# Side chains at a minibinder interface

The target is a heme-binding protein from Enterobacterales.

Target sequence: MKRIISCAILFSSMLSFTSTASGILTEKNLSLELADKLAQSAIQACSANNYNVAVTVVDRAGIPLVIKRMDNAGPHTVEASQMKAFTALTTKNPTENVMKNAQANAGAANLRDIPGFLLLAGGVPVKSGEEVVGAIGVGGAPGGHLDQQCALTALEKVLTK

Starting binder: MVILKQKGKREPLPDVPDDEDAVRRYMKSRGWSELAYLKDEDGKEYLYFTNDDSEVIKAYFED

Predicted complex (target, then binder):
């Protein structure tokens, strides 16, 4: 009787291990409306310092939602802003941190060789907790830290309640 | 003194030591994770934090 109960418990445990896994994921993603507000706010922050920039905001998959180029932003700035946003999204870090880590760590030095990566400051992830739901990239200020300042100002201004 | 700033509202934190790691610990205990660090052209330091609602807040130091 005790041995039969132990076998019944093991058999019941095997029957209880059926789990239903969804084939459909639910993920948080950045909306076009929020991406547009972020891009415009970053342009305004850079314009306030007389920097002519391009801004790219990407969704969680790294797909551009918004690309805005100021009238006098250099021709390289659109692609730079896209690559900075993509780099921030994929690495889940500000591109300044990625750049510094690549300079300080031989194991990270070749990250610049990944297609679409740009190891320059000016890219910042948009997060929900630890989940990256999008990213912003800015290109065209007279230094990548100034591009990053525009991005952070936009995030602070727009992503507050 | 540590100042938190969010959309123009300032919150002084007089009981948090004037130290970056103290700010990081305080903010982490309140559900904020570090997003970025910035030093401006005058050498003034800012820490940026984010939370589960994607809000962003900055911290800096004032005398």
């Amino acid at each position: 009787m005790k041995r039969i109960i132990s076998c019944a418990i093991l058999f019941s445990s095997m029957l209880s291990f059926t789990s239903t896994a969804s084939g459909i994921l639910t993920e948080k993603n950045l909306s076009l409306e929020l991406a547009d507000k972020l891009a415009q706010s970053a342009i305004q922050a850079c314009s306030a310092n007389n920097y002519n920039v391009a801004v790219t905001v990407v969704d969680r998959a790294g797909i551009p939602l918004v690309i805005k180029r100021m009238d006098n932003a250099g021709p390289h700035t659109v692609e730079a802003s896209q690559m900075k946003a993509f780099t921030a999204l994929t690495t889940k870090n500000p591109t300044e941190n990625v750049m510094k880590n690549a300079q300080a760590n031989a194991g990270a030095a070749n990250l610049r060789d990944i297609p679409g990566f740009l190891l320059l400051a000016g890219g910042v992830p948009v997060k929900s907790g630890e989940e990256v739901v999008g990213a912003i990239g800015v290109g065209g200020a007279p230094g990548g830290h100034l591009d990053q300042q525009c991005a952070l100002t936009a995030l602070e201004k727009v992503l507050t309640k | 003194m540590v100042i938190l700033k969010q959309k123009g509202k300032r919150e002084p934190l007089p009981d948090v030591p004037d130290d970056e790691d103290a700010v990081r610990r305080y903010m982490k205990s309140r559900g904020w994770s570090e997003l970025a660090y910035l030093k401006d052209e005058d050498g003034k330091e800012y820490l940026y934090f984010t939370n589960d609602d994607s809000e962003v807040i900055k911290a800096y130091f004032e005398d």

All structures and binding outcomes here are computed predictions, and none has been checked by experiment.

## The third strand and its surroundings

The first candidate swaps binder Leu38 to Gln. The leucine, on the third strand, rests against Gln149 and Leu152 of a target helix. Set against the starting design, this variant is predicted to be a much stronger binder. Gln38 keeps both contacts and adds hydrogen bonds to target Gln148 and the backbone of His145, while the backbone of binder Tyr37 also bonds to Gln148. An amide probably suits this partly polar surface because it can both pack and hydrogen-bond. This candidate becomes the template, the best design so far, on which further swaps are made.

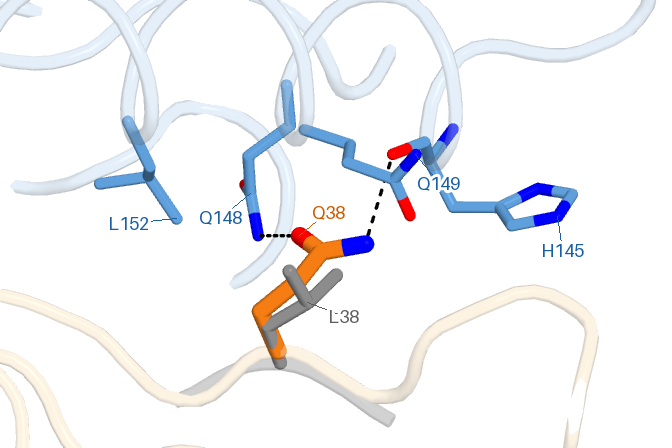
Leu38 to Gln, with the old side chain gray, the new one orange, and target His145, Gln148, Gln149 and Leu152 blue. Only one of the repeated predictions is pictured each time, with dashes for its possible hydrogen bonds; some don't hold up in repeat predictions, and the text doesn't count them.

Next comes binder Tyr37 to Lys, at the residue whose backbone now bonds to target Gln148. Given this swap, predicted binding drops sharply. Lys37 only grazes target Glu96 and Gln148. Binder Lys58 gains a salt bridge to target Glu156, but binder Lys7 and Tyr48 lose contacts with that glutamate, and binder Glu55 loses a hydrogen bond to target Lys161. Such scattered changes suggest that the whole binder shifts. The template stays.

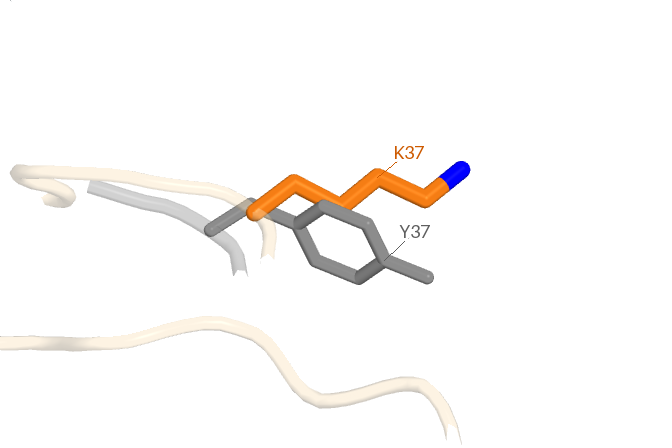
Tyr37 to Lys, with no target residue near enough to draw.

Binder Ser33 to Thr and Lys39 to Glu alter residues that just brush target Gly129 and His145, respectively. If both are introduced, binding is expected to stay about the same. Thr33 lightly touches target Glu130, and Glu39 remains at the edge of His145. Neither seems engaged enough to change much, and neither is kept.

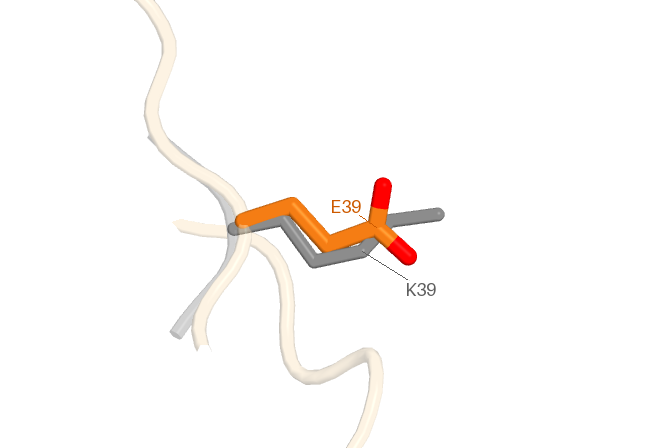
Lys39 to Glu, with no target residue within drawing range.

Another candidate combines binder Tyr37 to Ile with Asp52 to Gly, in a loop. The original residues bond through their backbones to target Gln148 and Ser128, respectively. Compared with the template, this is a far weaker binder in the prediction. It cannot be placed reliably on the target, so contacts offer no explanation. Glycine may loosen the loop, but the two effects cannot be separated, and both swaps are discarded.

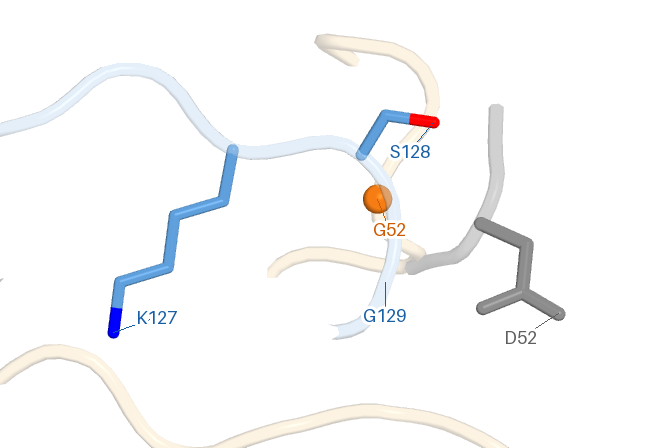
Asp52 to Gly, laid onto the template's pose, with target Lys127, Ser128 and Gly129.

## The fifth strand and the rest of the binding face

Binder Val56 to Tyr changes a fifth-strand residue that nestles against target Leu155, Glu156 and Leu159 and shares a backbone hydrogen bond with Leu159. Modelled binding falls steeply with this swap. No dependable bound arrangement emerges. A plausible reading is that the ring is too bulky to fit where the two backbones meet, and the template keeps valine.

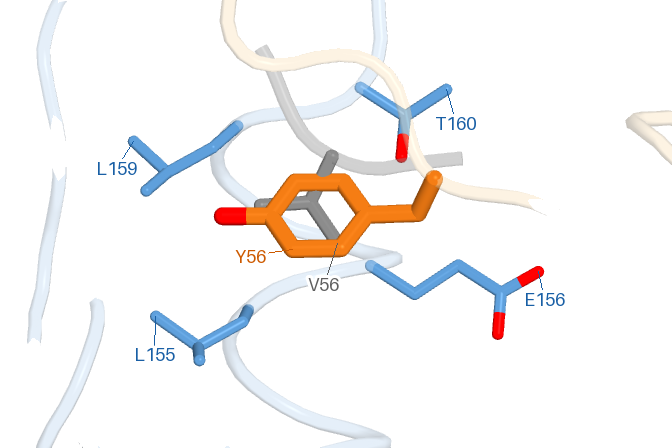
Val56 to Tyr, with target Leu155, Glu156, Leu159 and Thr160.

On the same strand, binder Ser54 to Thr adds a methyl group to a side chain that hydrogen-bonds to the backbone of target Lys127. With threonine introduced, predicted binding is essentially unchanged. Thr54 lies against Lys127 without that bond, so packing may make up for the lost polar contact. Serine stays.

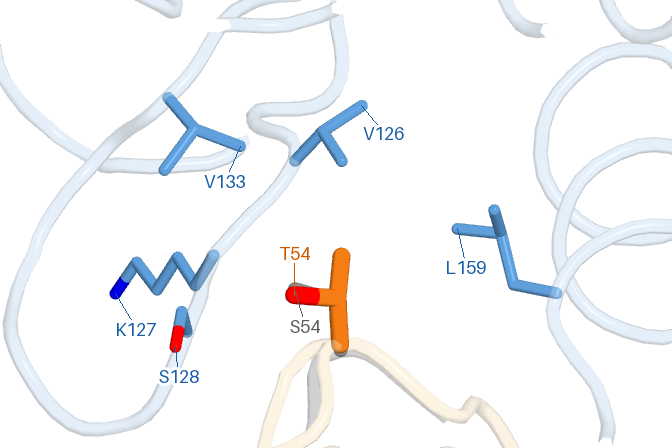
Ser54 to Thr, with target Val126, Lys127, Ser128, Val133 and Leu159.

Back on the third strand, binder Tyr37 to Glu comes with Lys39 to Glu. Tyr37 makes its backbone bond to target Gln148, while Lys39 has only glancing contact. This variant is computed to bind much more weakly than the template, and its position on the target is uncertain. Since Glu39 was tolerated earlier, suspicion falls on Glu37 or on the combined negative charge. Neither swap is carried forward.

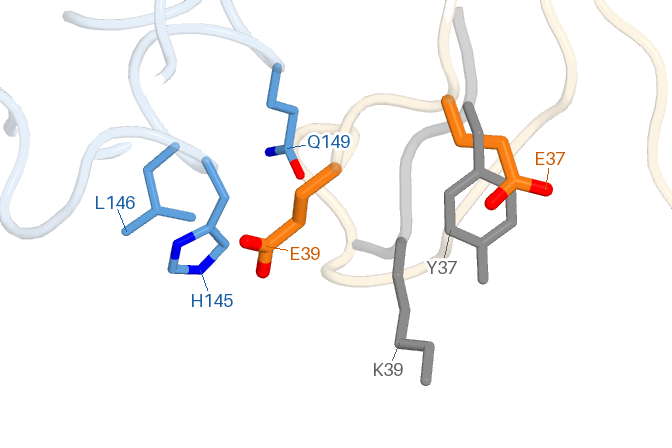
Tyr37 to Glu and Lys39 to Glu, overlaid on the template's pose, with target His145, Leu146 and Gln149.

The next pair is binder Gln6 to Lys and Val56 to Phe. Gln6, on the first strand, leans on target Thr160, near the valine's seat on Leu155, Glu156 and Leu159. Given both swaps, predicted binding drops a long way. Again no trustworthy complex is modelled, and the template stands. The result agrees with a ring being too large at position 56, though Lys6 may contribute.

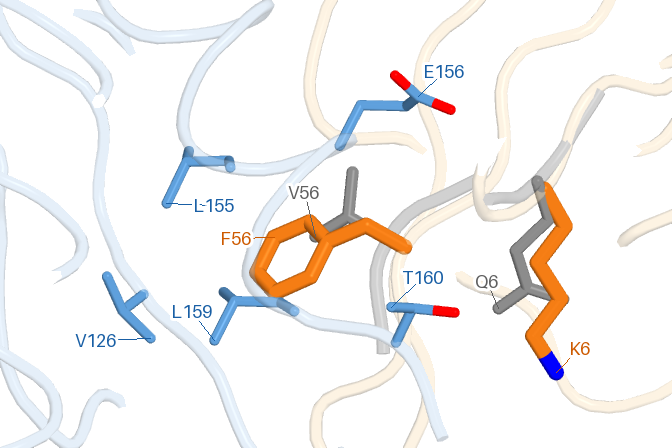
Val56 to Phe and Gln6 to Lys, placed on the template's pose, with target Val126, Leu155, Glu156, Leu159 and Thr160.

## Along the target helix

Binder Tyr48 to Phe removes the hydroxyl from a fourth-strand residue lying against target Leu152 and Glu156. If this swap is made, binding is predicted to hold steady. Phe48 keeps both contacts, which suggests that the ring does most of the work. The template retains tyrosine.

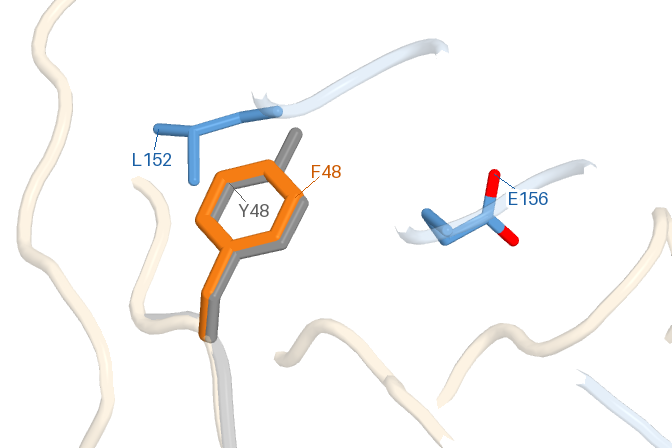
Tyr48 to Phe, with target Leu152 and Glu156.

Binder Tyr48 to Val replaces that same ring, over target Leu152 and Glu156, with a short branched side chain. Beside the template, this variant is a far weaker predicted binder, and it is set aside. It has no reliable docked position to inspect. Taken with the phenylalanine result, this implies that hydrophobic character is not enough: the side chain probably needs a ring's reach and breadth.

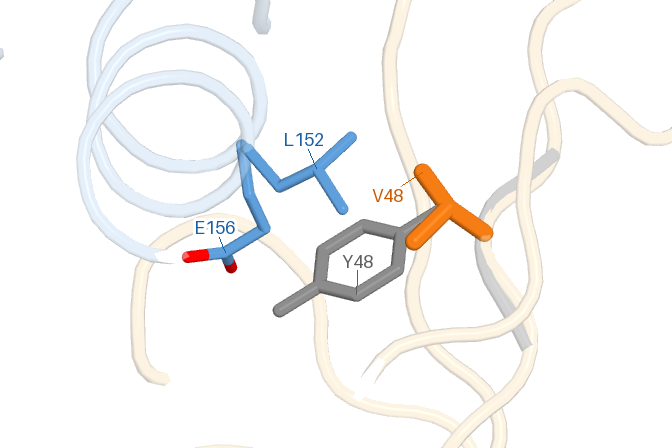
Tyr48 to Val, laid onto the template's pose, with target Leu152 and Glu156.

Binder Asp40 to Gln lengthens and neutralizes a third-strand residue that scarcely reaches target Gln149. Computed binding stays level. Gln40 now rests on Gln149, and binder Lys58 forms a salt bridge with target Glu156. These extra contacts bring no evident benefit, perhaps because exposed polar groups are about as well served by water. The swap is not kept.

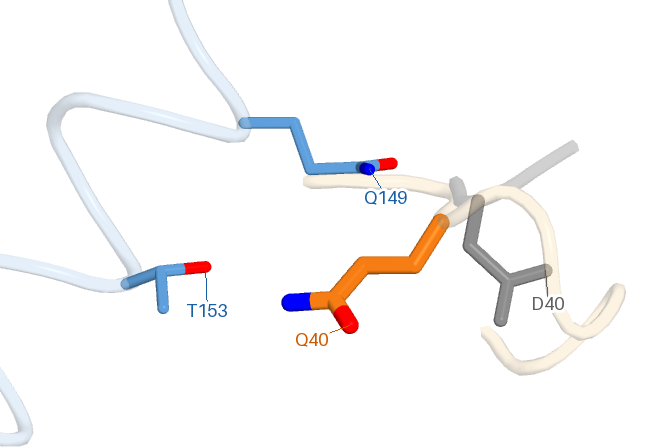
Asp40 to Gln, with target Gln149 and Thr153.

## Loops at the rim

One candidate carries binder Lys7 to Asn and Tyr46 to Ser. Lys7, in a loop, touches target Thr160 and bonds through its backbone to Glu156, whereas Tyr46, on the fourth strand, has no lasting target contact. If both swaps are introduced, binding is predicted to improve. Asn7 keeps the old contacts and adds a backbone-to-backbone bond with Glu156. The backbone of binder Gln6 also bonds to that glutamate, while binder Thr50 loses contact with target Lys127. The loop may settle better against the end of the helix, but an indirect effect of Ser46 is possible, so neither swap earns sole credit. Both enter the template.

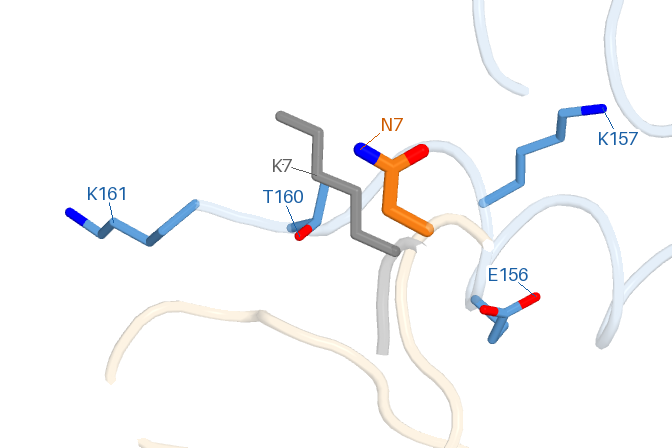
Lys7 to Asn, with target Glu156, Lys157, Thr160 and Lys161.

Binder Glu41 to Lys reverses the charge of a loop residue that hydrogen-bonds to target Tyr51 and lies against Leu146. Set against the new template, this variant is modelled as an equivalent binder. Lys41 merely skims target Asn49, Tyr51 and Leu146, so the glutamate's contacts appear to contribute little. The template is unchanged.

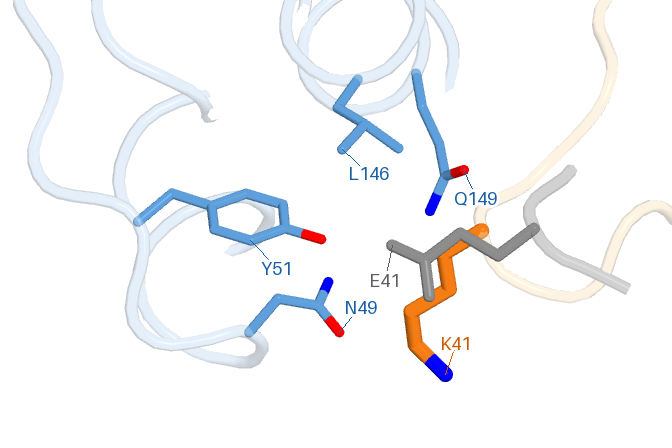
Glu41 to Lys, with target Asn49, Tyr51, Leu146 and Gln149.

Binder Asp52 to Glu extends the loop residue whose backbone bonds to target Ser128. With this swap, predicted binding remains about level. The bond survives, as is reasonable for one made by the main chain. Binder Glu41 and Tyr48 lose their packing against target Leu146 and Glu156, respectively, at no apparent cost. Aspartate stays.

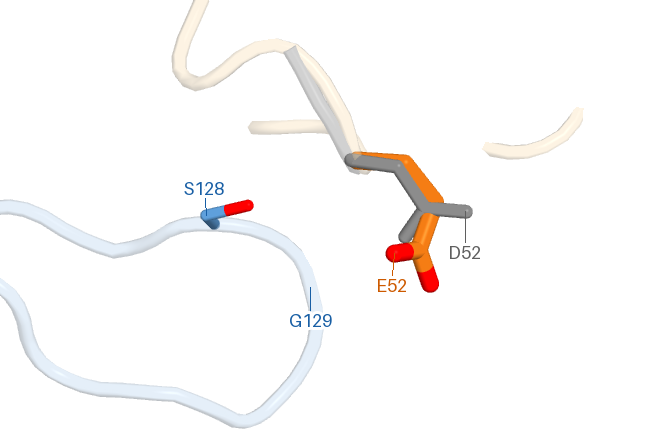
Asp52 to Glu, with target Ser128 and Gly129.

## Across the third and fifth strands

Binder Tyr37 to Lys is now tried on the template containing Asn7 and Ser46, where the tyrosine's backbone still bonds to target Gln148. If lysine is introduced here, binding is expected to improve. Lys37 preserves the backbone bond, although binder Glu41 and Tyr48 lose their packing against target Leu146 and Glu156. These contacts do not explain the gain. The same swap was strongly unfavorable before Asn7 and Ser46 arrived, so its effect depends on the surrounding sequence; perhaps that pair steadies the bound arrangement. Lys37 joins the template.

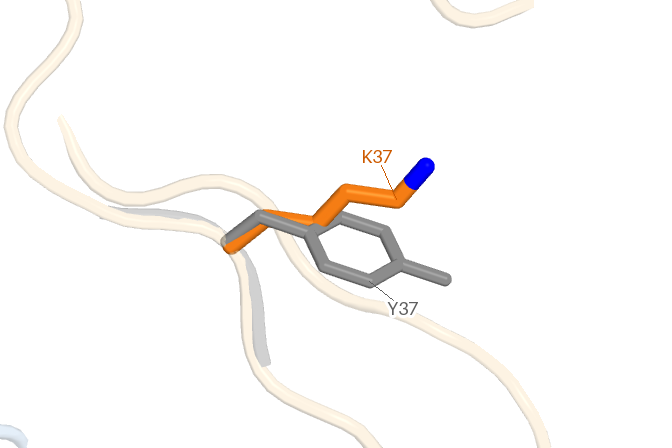
Tyr37 to Lys, with no target residue close enough to appear.

Binder Lys39 to Ala trims a side chain that only brushes target Gln149 in this template. The variant is predicted to be a much weaker binder, and lysine is retained. No convincing placement is found, and so faint a contact cannot account for the loss. Glutamate was tolerated here on an earlier template, so a long polar side chain may matter more than its charge, possibly by supporting the strand.

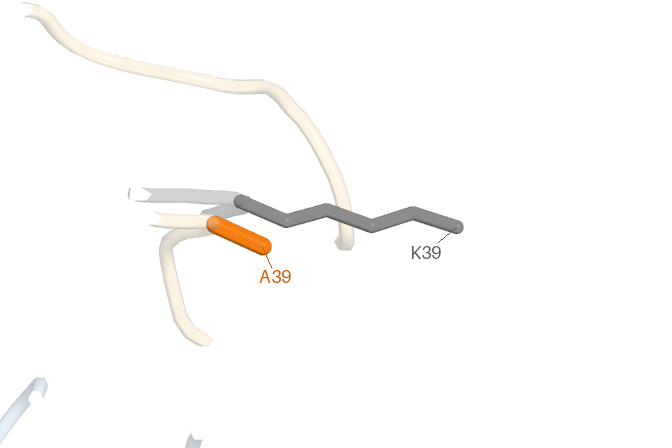
Lys39 to Ala, overlaid on the template's pose, with no target residue near enough to draw.

Binder Ala36 to Tyr puts a large ring on the third strand where a methyl group meets target Leu152. Given this swap, modelled binding drops heavily. Tyr36 touches target Pro94, Glu96, Asn97, Gln148 and Leu152, with hydrogen bonds to Glu96 and Gln148, and binder Lys5 reaches target Glu156. However, binder Leu35 comes away from target Val124 and Pro125. The ring probably props the surfaces apart, sacrificing hydrophobic packing that the new contacts cannot replace. Alanine stays.

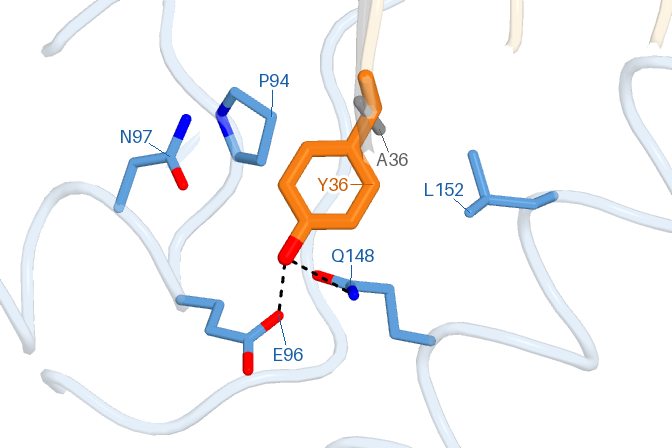
Ala36 to Tyr, with target Pro94, Glu96, Asn97, Gln148 and Leu152.

Binder Glu55 to Gln neutralizes a fifth-strand residue that lies against target Thr160 and Lys161 and hydrogen-bonds to the latter's backbone. If this swap is made, predicted binding will stay about the same. Gln55 keeps the packing and loses the bond, suggesting that neither the bond nor the charge is essential. The swap is not adopted.

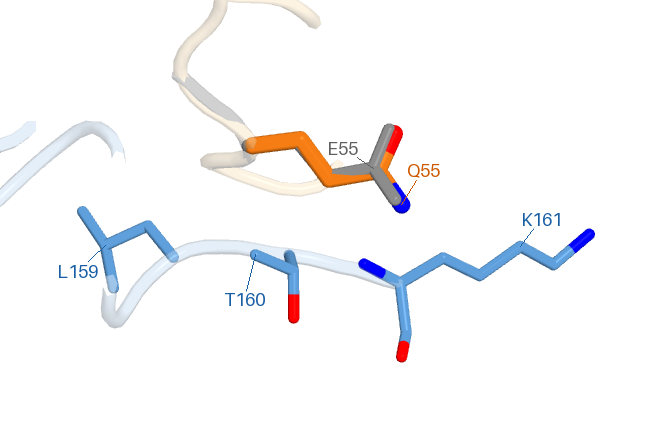
Glu55 to Gln, with target Leu159, Thr160 and Lys161.

## The interface as a whole

The best design overall carries Lys7 to Asn, Tyr37 to Lys, Leu38 to Gln and Tyr46 to Ser. It is predicted to bind far better than the start, and its interface is modelled with confidence.

Final binder: MVILKQNGKREPLPDVPDDEDAVRRYMKSRGWSELAKQKDEDGKESLYFTNDDSEVIKAYFED

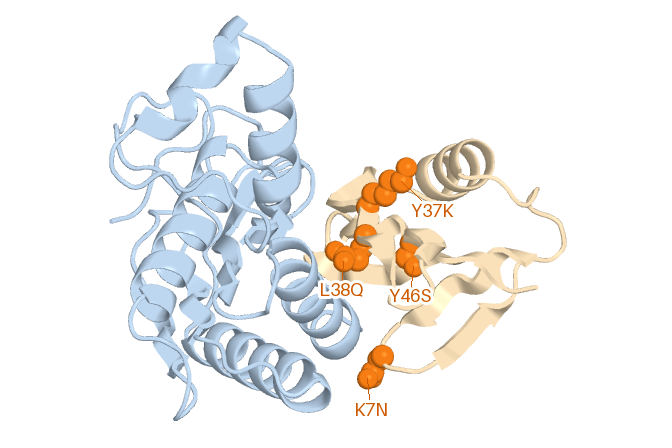
The whole final complex, with the target pale blue, the binder pale orange and side chains that differ from the start as orange spheres.

The predictions favor a binder that fits closely along the target from His145 to Leu159. Glutamine at binder position 38 gives the clearest gain, combining packing with hydrogen bonds at the polar end of that stretch. Around target Leu152, the favored arrangement is a small residue at binder position 36 and an aromatic ring at 48, with binder Leu35 free to reach target Val124 and Pro125. A compact valine at binder position 56 suits the surface by target Leu155 and Leu159.

Backbone hydrogen bonds complete the modelled interface, from binder positions 6 and 7 to target Glu156, from 37 to Gln148, from 51 and 52 to Gly129 and Ser128, and from 56 to Leu159. In the binder, Asn7 and Ser46 are favored as a pair, and Lys37 only in their company. Positions 33, 40, 41, 54 and 55 tolerate the swaps tried, and 52 accepts glutamate. The predictions argue against rings at 36 or 56, valine at 48 and alanine at 39, and against gaining contacts at the expense of existing hydrophobic packing.